# Mutating a nanobody against ribosomal protein uS9

The starting design was a 122-residue nanobody (VHH) modelled against small ribosomal subunit protein uS9. All structures and binding effects described here were computed, and none was tested experimentally.

Target sequence: MAEKITQYLGTGRRKTSVARVRLIPGGQGVEINGKAMDEYFGGRAILSRIVEQPLALTETLNKFAVKVNVVGGGNSGQAGAIRHGVARALLLADESLKEALREAGFLTRDSRMVERKKYGKKKARRSPQFSKR

Starting nanobody: QVQLVESGGGVVQAGGSLRLSCAASGSTSSITNMAWYRQAPGNVRRLVAAISTSSGKTNYEDSVRGRFTISRDNAENTVSLQMNSLKPEDTAIYYCNVLWRGAEPGEYYRSWGQGTQVTVSS

The two are predicted to dock like this:
């Protein structure tokens, strides 16, 4: 008997790439546009690792089958978009993962923005001490 | 639209082996993952082993790792579970499961077999 399943949807974006990510409980493996992830990225392990980062961080690699439809951009932008979508879908699956995903910068479409805000802009909403210039 | 038939269950002494088999029919090209689950009396159904049809990657519940092996025959759409060094704790109804894509975008379904009893006597 077939049953329609629960799945968690996350949309991710990076540059011109848009990824629609589905996390399906009770499986494993990443498929991108109908292909195994390693095949999709032509064996470029760094891109596969980028996609898996939120799942590895949260120890959920073996808890979900991951299904992705992605369009736009090149493979590097697509990997970033997928990572972003995976993180957002993980948050829907388990809210308690929010702090870990946020600290790693996976919930923003550009992780460099999170690092930059963290270190360089203590004065973003205060009067700068150098404003007399 | 995917039907599953399990076989291979039975009664075996502790330390013995069994091989479960599950044949899929119907819309088998849409299957993306195949798995075995088990349910002991009074407990919930839990994943035992799974295999991806696209990558061939497998995963196992910790308690069966090293003793059980999931495998897939691409030509016959069959998934098998080789169970070695069986323990009384492995006694359960074992269910074949597949994840498959439906006709519409974003539609995914699971199909379950009827289950096969495995009993490991001490």
């Amino acid at each position: 008997m077939a049953e329609k399943i629960t799945q968690y949807l996350g949309t991710g974006r990076r540059k011109t790439s848009v990824a629609r990510v589905r996390l399906i409980p009770g499986g494993q493996g990443v498929e991108i546009n109908g292909k195994a992830m390693d095949e999709y990225f032509g064996g470029r392990a760094i891109l596969s690792r980028i996609v898996e980062q939120p799942l590895a961080l949260t120890e959920t690699l073996n808890k979900f089958a991951v299904k992705v439809n992605v369009v736009g951009g090149g493979n590097s932008g697509q990997a970033g978009a997928i990572r972003h979508g995976v993180a957002r879908a993980l948050l829907l699956a388990d809210e308690s993962l929010k702090e870990a995903l946020r600290e790693a910068g996976f919930l923003t479409r550009d992780s460099r923005m999170v690092e930059r805000k963290k270190y360089g802009k203590k004065k973003a909403r205060r009067s700068p001490q150098f404003s007399k210039r | 639209q995917v039907q599953l038939v399990e076989s291979g269950g039975g009664v075996v002494q502790a330390g013995g082996s069994l091989r479960l088999s599950c044949a899929a029919s119907g819309s088998t090209s849409s299957i993306t993952n195949m798995a075995w689950y088990r349910q002991a009396p009074g407990n919930v159904r839990r994943l035992v082993a799974a295999i991806s049809t696209s990558s061939g990657k497998t995963n196992y519940e910790d308690s069966v790792r090293g003793r059980f092996t999931i495998s897939r025959d691409n030509a016959e759409n069959t998934v098998s579970l080789q169970m070695n060094s069986l323990k009384p704790e492995d006694t359960a109804i074992y269910y074949c499961n597949v994840l498959w894509r439906g006709a519409e975008p974003g539609e995914y379904y699971r199909s379950w077999g009827q289950g096969t009893q495995v009993t490991v006597s001490s």

Residues are numbered sequentially along each chain, without an antibody numbering scheme.

The nanobody sat across the target's N-terminal tail, strands and adjoining loops. From CDR3, L99 lay against target I24, Y108 covered target I5, I24 and K67, and R101 formed a salt bridge with target E31. R110 paired backbones with target E3 and hydrogen-bonded to the backbone of target P25 and G26. From CDR1, T32 and N33 hydrogen-bonded to target K67, while CDR2 met target Q28, E31, A36 and N62.

Each variant was built on, and compared with, the best design so far, called the template.

## 1. S55N+L99I

S55N+L99I was annotated as making the nanobody bind worse in the model. In CDR2, N55 lost serine's faint contact with target A36. In CDR3, I99 kept target I24 and added I5, but binder Y108 left I5 and binder T32 and S54 lost interactions with target E31. Those losses may have outweighed the gain, and the starting design remained the template.

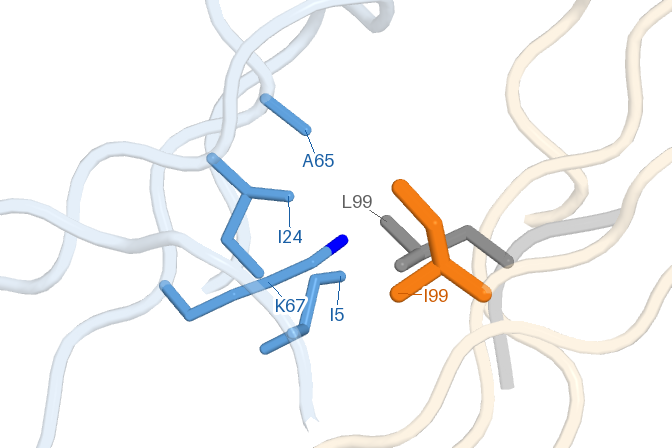
L99I beside target I5, I24, A65 and K67, with the old side chain gray, the new one orange and target residues blue. These views use one predicted model apiece and draw its polar contacts as dashes; the description keeps to bonds found in a majority of the models.

## 2. S54R+N59S+Y109L

The model estimated that S54R+N59S+Y109L boosted binding. In CDR2, R54 gave up serine's hydrogen bond to target E31, while the smaller S59 still rested against target Q28 and N62. In CDR3, L109 settled onto target A2, which tyrosine had only grazed. Binder K57 also gained a salt bridge with target D38. No single mutation could be credited, and all three entered the template.

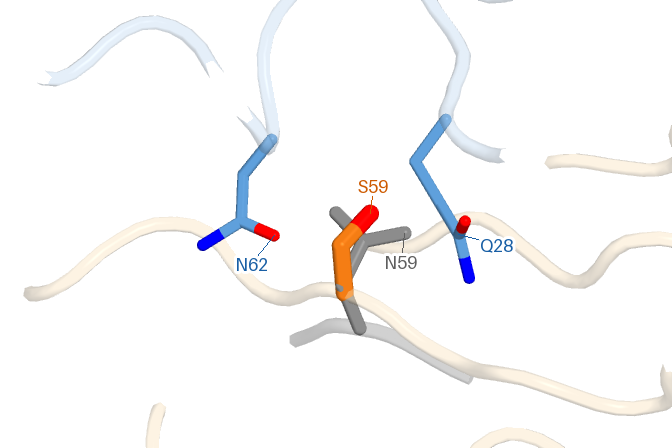
N59S with target Q28 and N62.

## 3. K57H+G106Y

Predicted affinity after K57H+G106Y was reduced. H57 in CDR2 kept the backbone hydrogen bond to target Q28 but lost the salt bridge to target D38, as suits a shorter, mostly neutral side chain. G106 in CDR3 had skimmed target Q7 and R22, whereas Y106 found no lasting partner. Either loss could have mattered, and neither mutation was kept.

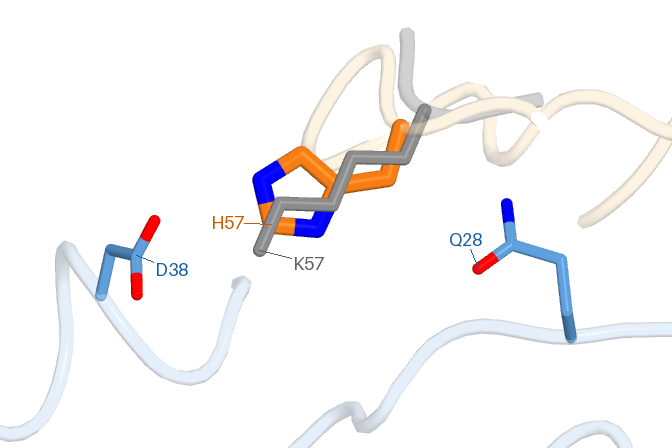
K57H with target Q28 and D38.

## 4. T32Q+S111W

Applied to this template, T32Q+S111W was predicted to be highly detrimental. T32 in CDR1 had hydrogen-bonded to target K67, and S111 in CDR3 had brushed target M1 and A2. Both replacements were larger and may have crowded the interface, but the variant could not be placed reliably enough to tell. It was discarded.

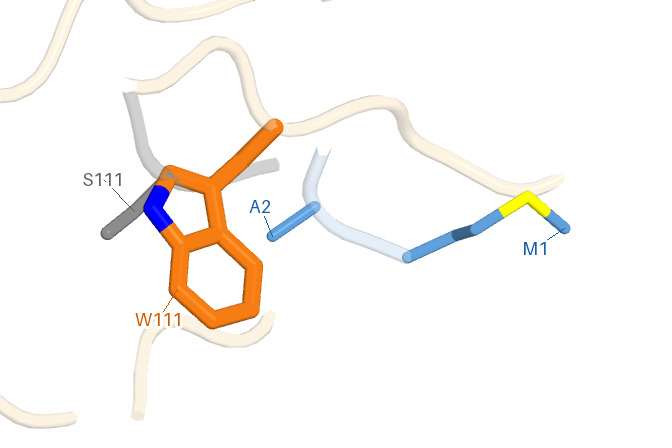
S111W near target M1 and A2.

## 5. S52D+L99I+Y108R

The prediction for S52D+L99I+Y108R was much worse binding, with no dependable docking arrangement. S52 in CDR2 had only grazed target Q28, but L99 had contacted target I24, and Y108 had spanned target I5, R22, I24 and K67. Arginine at 108 would put positive charge beside the target's R22 and K67, a plausible source of repulsion. The template stayed unchanged.

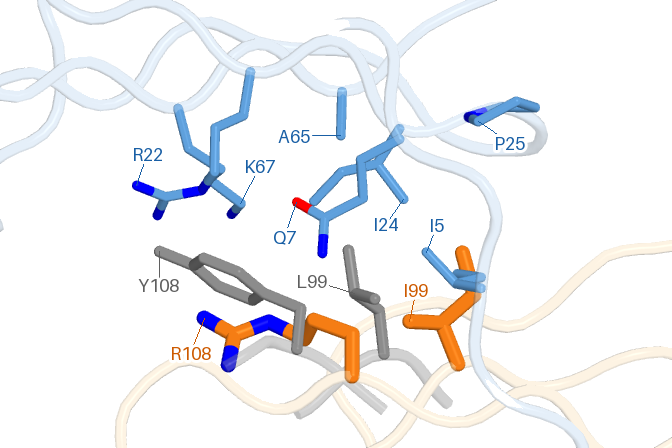
Y108R and L99I with target I5, R22, I24 and K67.

## 6. T53V+R54L

By the model's estimate, T53V+R54L strengthened binding. Position 53 in CDR2 had no persistent target contact before or after. R54 had hovered at target E31, G34 and A36, whereas L54 nestled against target E31 and K35, probably using their nonpolar portions. Binder K57 lost its salt bridge to target D38, and binder Y37 its hydrogen bond to the target G26 backbone. Closer packing may have compensated, though an indirect effect of V53 remained possible. Both mutations were carried forward.

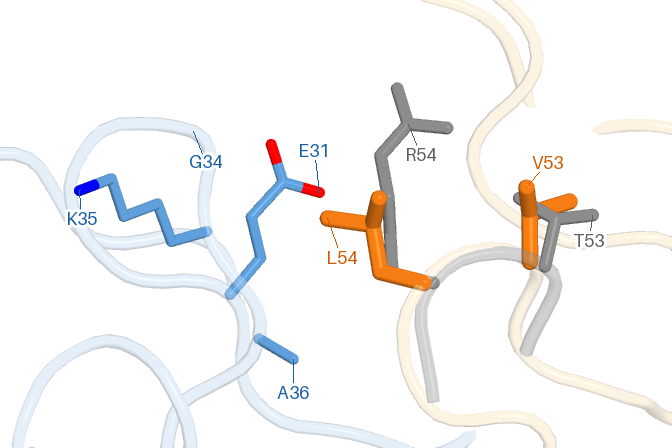
R54L and T53V near target E31, G34, K35 and A36.

## 7. S52I+L99W

Computed affinity fell sharply after S52I+L99W. I52 pressed closer to target Q28 than serine had, and W99 extended beyond leucine's partners, target I5 and I24, to G26, G27 and A65. CDR3 gained other contacts too. However, binder T32 lost its hydrogen bond to target K67, N33 its bond to the target Q28 backbone, and L47 its contact with target G26. The added bulk may have displaced these neighbours, and the variant was dropped.

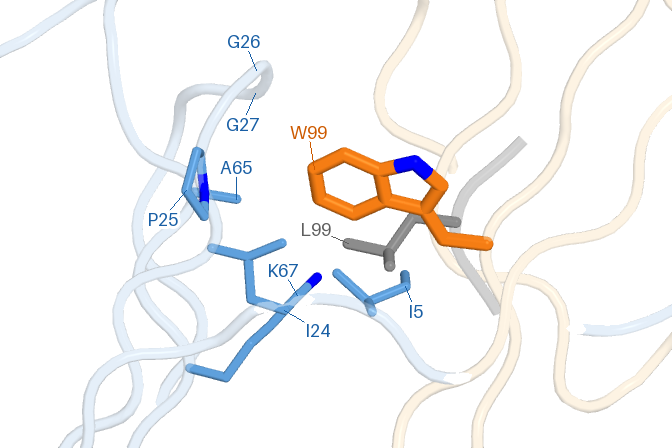
L99W with target I5, I24, G26, G27 and A65.

## 8. L54R+S59R+R110L

L54R+S59R+R110L was predicted to be very harmful to binding. R54 traded leucine's packing for a hydrogen bond to the target G34 backbone, and R59 left target Q28 and N62 for a salt bridge with target E52. L110 kept the backbone pairing with target E3 and the contact with I5, but lost arginine's hydrogen bond to the target P25 backbone. Binder L47 and G106 also lost contacts. The new polar bonds apparently did not compensate, and the template was retained.

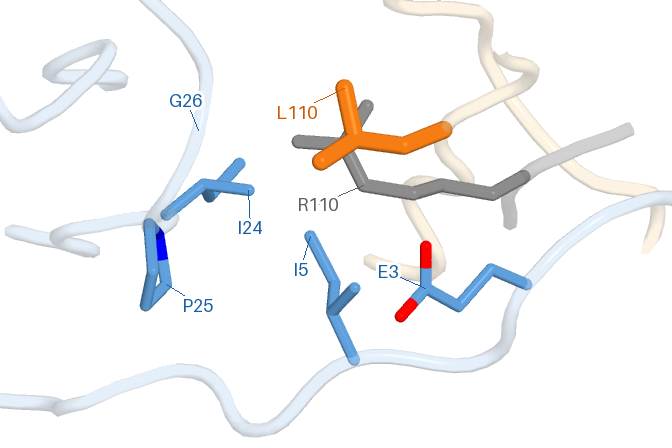
R110L with target E3, I5, P25 and G26.

## 9. N33F

N33F alone made the nanobody a far worse predicted binder, and its position on the target became uncertain. In CDR1, N33 had hydrogen-bonded to target K67 and the target Q28 backbone. Phenylalanine's side chain can make neither bond and needs more room, which suggested that the site favored a compact polar residue. N33 was kept.

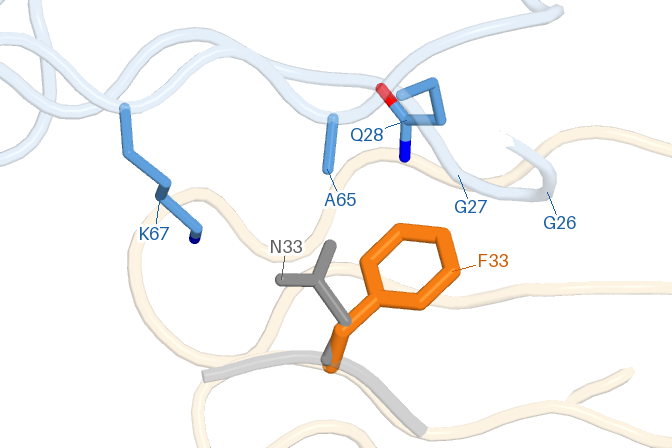
N33F near target G26, G27, Q28 and K67.

## 10. Y108R+S111A

The model estimated that Y108R+S111A greatly diminished binding, and it gave no trustworthy placement. S111 had only brushed target M1 and A2, whereas Y108 had covered target I5, R22, I24 and K67. Putting a cation on that hydrophobic and basic surface seemed the likelier cause, as in variant 5, although Y108R was not tested alone. Neither mutation was adopted.

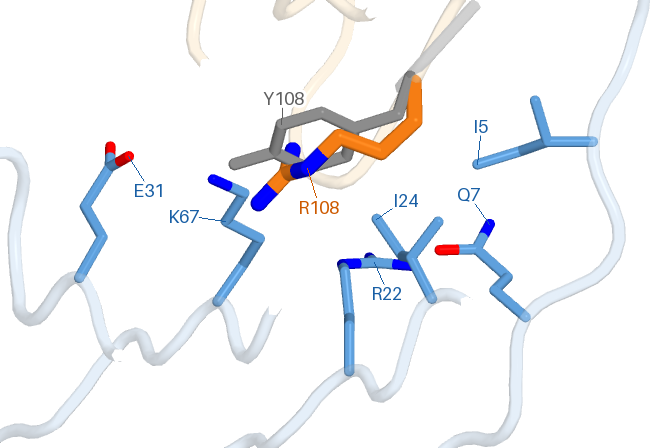
Y108R near target I5, R22, I24 and K67, with the variant overlaid on the template's pose.

## 11. S52K+Y108S+R110F

Expected affinity after S52K+Y108S+R110F was greatly reduced, and the binding mode was unresolved. Serine at 108 could hardly cover the target surface that tyrosine had, and phenylalanine at 110 could not donate a side-chain hydrogen bond to target P25. K52 also added length and charge near target Q28. These effects could not be separated, and the template stood.

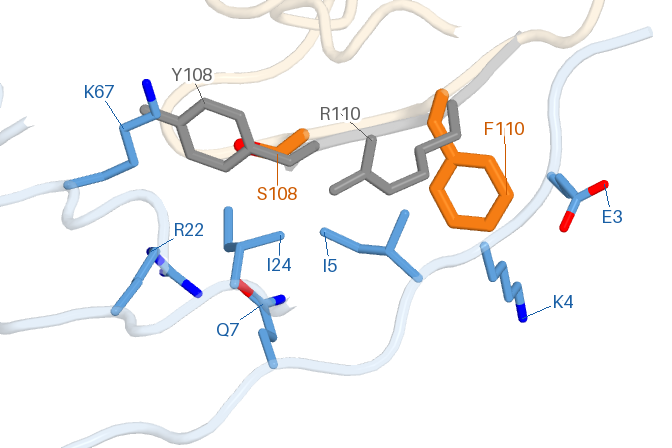
R110F and Y108S near target E3, I5, I24 and K67, with the variant superimposed on the template's pose.

## 12. R101K

On this template, R101K was predicted to be roughly neutral. R101 in CDR3 had formed a salt bridge with target E31, while the shorter K101 held no consistent contact. The bridge therefore seemed to contribute little, although lysine may have preserved some longer-range attraction. R101 stayed.

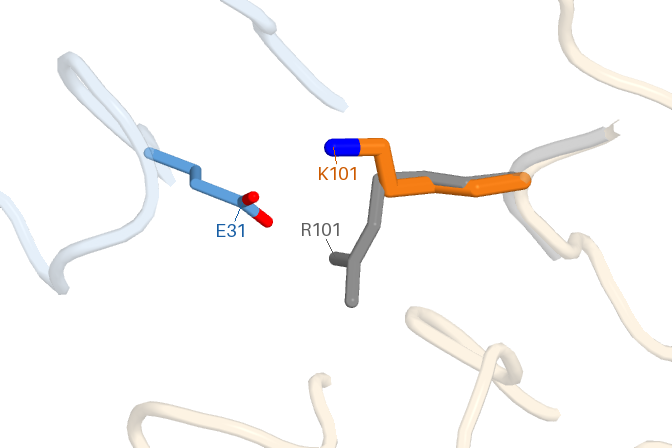
R101K with target E31.

## 13. T58R+Y108I+R110S

T58R+Y108I+R110S was annotated as binding far worse in the model. Position 58 in CDR2 only skimmed target Q28 either way. I108 kept target I5, I24 and K67 but exchanged R22 for Q7. S110 retained only the backbone pairing with target E3, losing target I5 and P25. Binder L47 and W112 also lost contacts with target G26 and E3, respectively. The smaller CDR3 side chains probably loosened this region, and the variant was set aside.

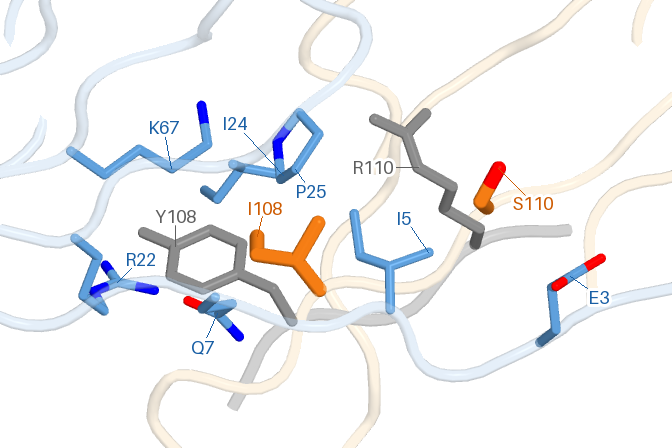
Y108I and R110S with target E3, I5, R22, I24, P25 and K67.

## 14. Y108M+L109V+S111H

A large loss of binding was estimated for Y108M+L109V+S111H. M108 kept target I5 and I24 and reached Q7, but lost R22 and K67, while V109 loosened from target A2. H111 engaged target M1 and A2, binder W112 paired backbones with target M1, and binder K57 regained target D38. Contacts at the probably flexible terminus seemed a poor substitute for tyrosine's coverage of the strands. Nothing was carried forward.

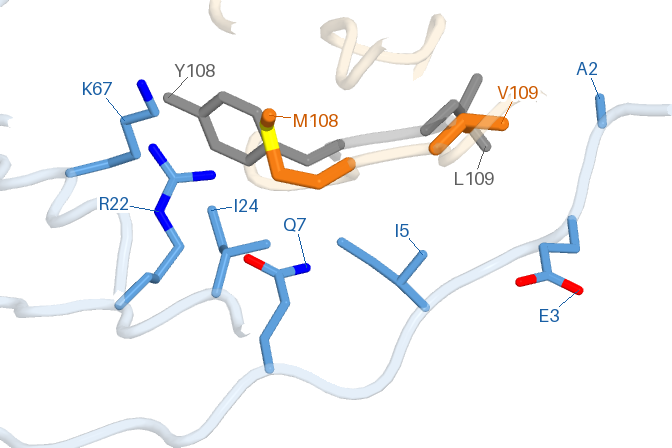
Y108M and L109V with target A2, I5, R22, I24 and K67.

## 15. L99K+G106R+R110Y

Modelled affinity dropped steeply after L99K+G106R+R110Y, and no convincing arrangement emerged. L99 had rested on target I5 and I24, a hydrophobic setting ill-suited to lysine. G106 had hydrogen-bonded through its backbone to target R22, which arginine might repel, and Y110 replaced the arginine that had reached target P25. Any of these could have contributed, and the template was unchanged.

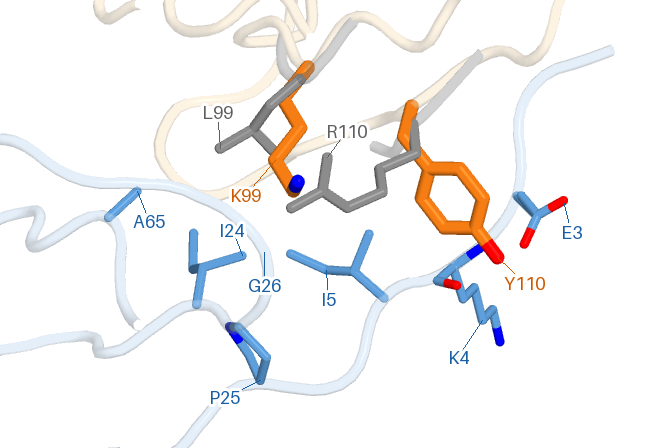
R110Y and L99K near target E3, I5, I24 and P25, with the variant placed on the template's pose.

## 16. L54F+R110Q

L54F+R110Q was predicted to be strongly detrimental. F54 stayed against target E31 but shifted from K35 to G34. Q110 kept its contacts with target E3 and I5 and added a hydrogen bond to E3, but lost the one to the target P25 backbone. That loss echoed variants 8 and 13, though these modest changes did not fully explain so large a drop. Both mutations were discarded.

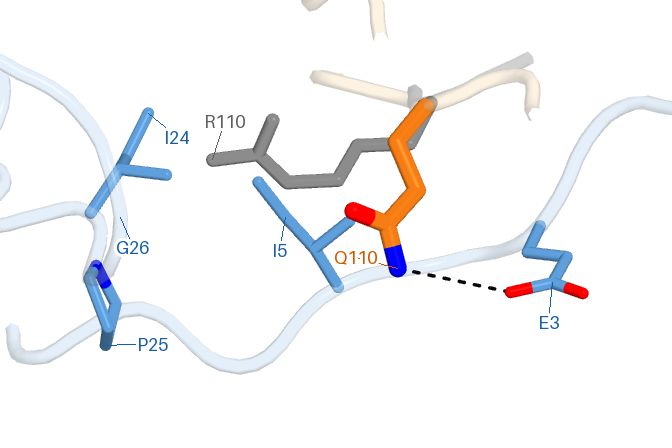
R110Q with target E3, I5, P25 and G26.

## 17. N33D

With N33D, the nanobody was predicted to bind much as before. Aspartate replaced asparagine's hydrogen bonds to target K67 and the Q28 backbone with a salt bridge to K67, and binder L109 slipped off target A2. The exchange appeared about even, consistent with a site suited to small polar residues. The template kept N33.

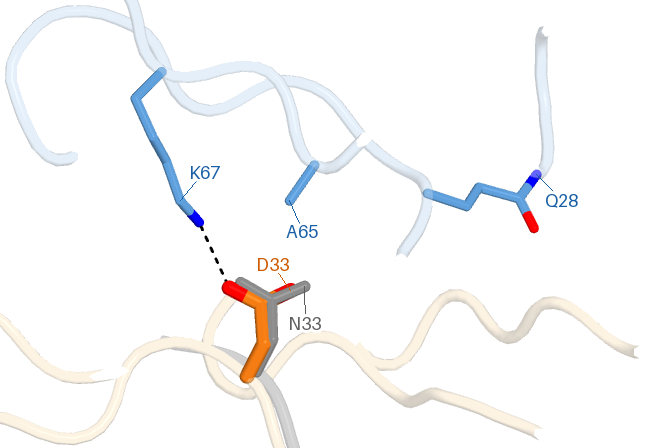
N33D with target Q28, A65 and K67.

## 18. A50G

The model estimated that A50G enhanced binding. A50 in CDR2 had lightly touched target G26, G27 and Q28, and glycine grazed only Q28. Binder N33 and the backbone of binder I51 gained hydrogen bonds to target Q28, while the K57 backbone lost its own. Removing the methyl group may have let Q28 settle more snugly. The mutation was kept.

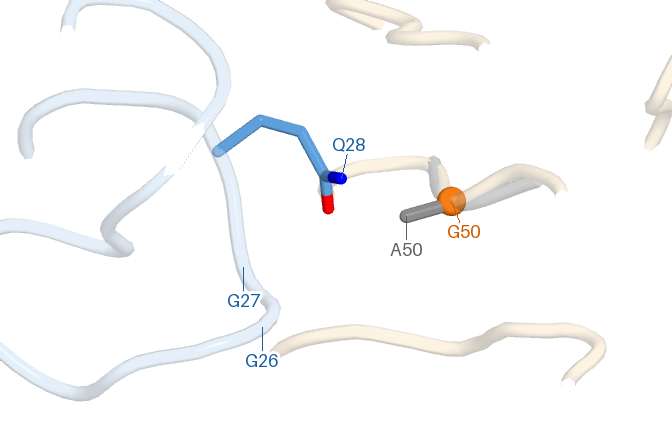
A50G with target G26, G27 and Q28.

## The final design and the target's preferences

Variant 18 was the best overall, carrying A50G+T53V+S54L+N59S+Y109L relative to the start. It was predicted to bind far better than the starting design, with a confidently modelled interface.

Final nanobody: QVQLVESGGGVVQAGGSLRLSCAASGSTSSITNMAWYRQAPGNVRRLVAGISVLSGKTSYEDSVRGRFTISRDNAENTVSLQMNSLKPEDTAIYYCNVLWRGAEPGEYLRSWGQGTQVTVSS

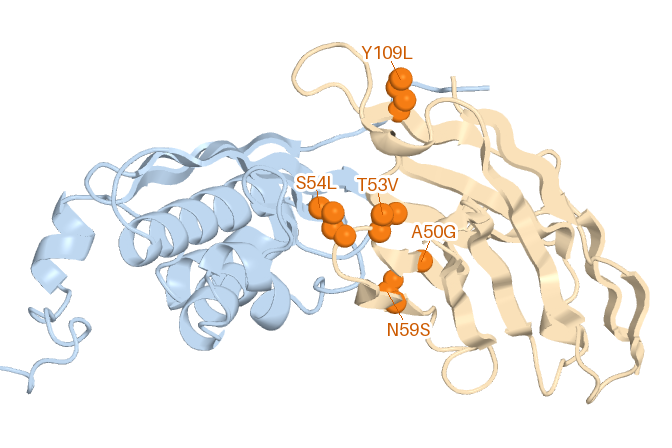
The final complex, with the target pale blue, the nanobody pale orange and side chains that differ from the start shown as orange spheres.

The predictions favored a CDR3 with medium-sized, nonpolar L99 on target I24, aromatic Y108 across target I5, R22, I24 and K67, and long R110 reaching the target P25 backbone while pairing with E3. Every variant that altered these positions had lower predicted affinity, although each also carried other mutations.

Around target Q28 and K67, the predictions favored small side chains: asparagine or aspartate at binder 33 and glycine at 50, with T32 and S59 supplying further hydrogen bonds. Leucines at binder 54 and 109 suited target E31/K35 and A2, respectively, though neither was tested alone. The salt bridges from binder K57 and R101 appeared dispensable.

The models argued against bulk at binder 33 and, less directly, against bulk or charge at 99, positive charge at 108, and extra contacts gained at the cost of the hydrogen bonds to target P25, Q28 and K67.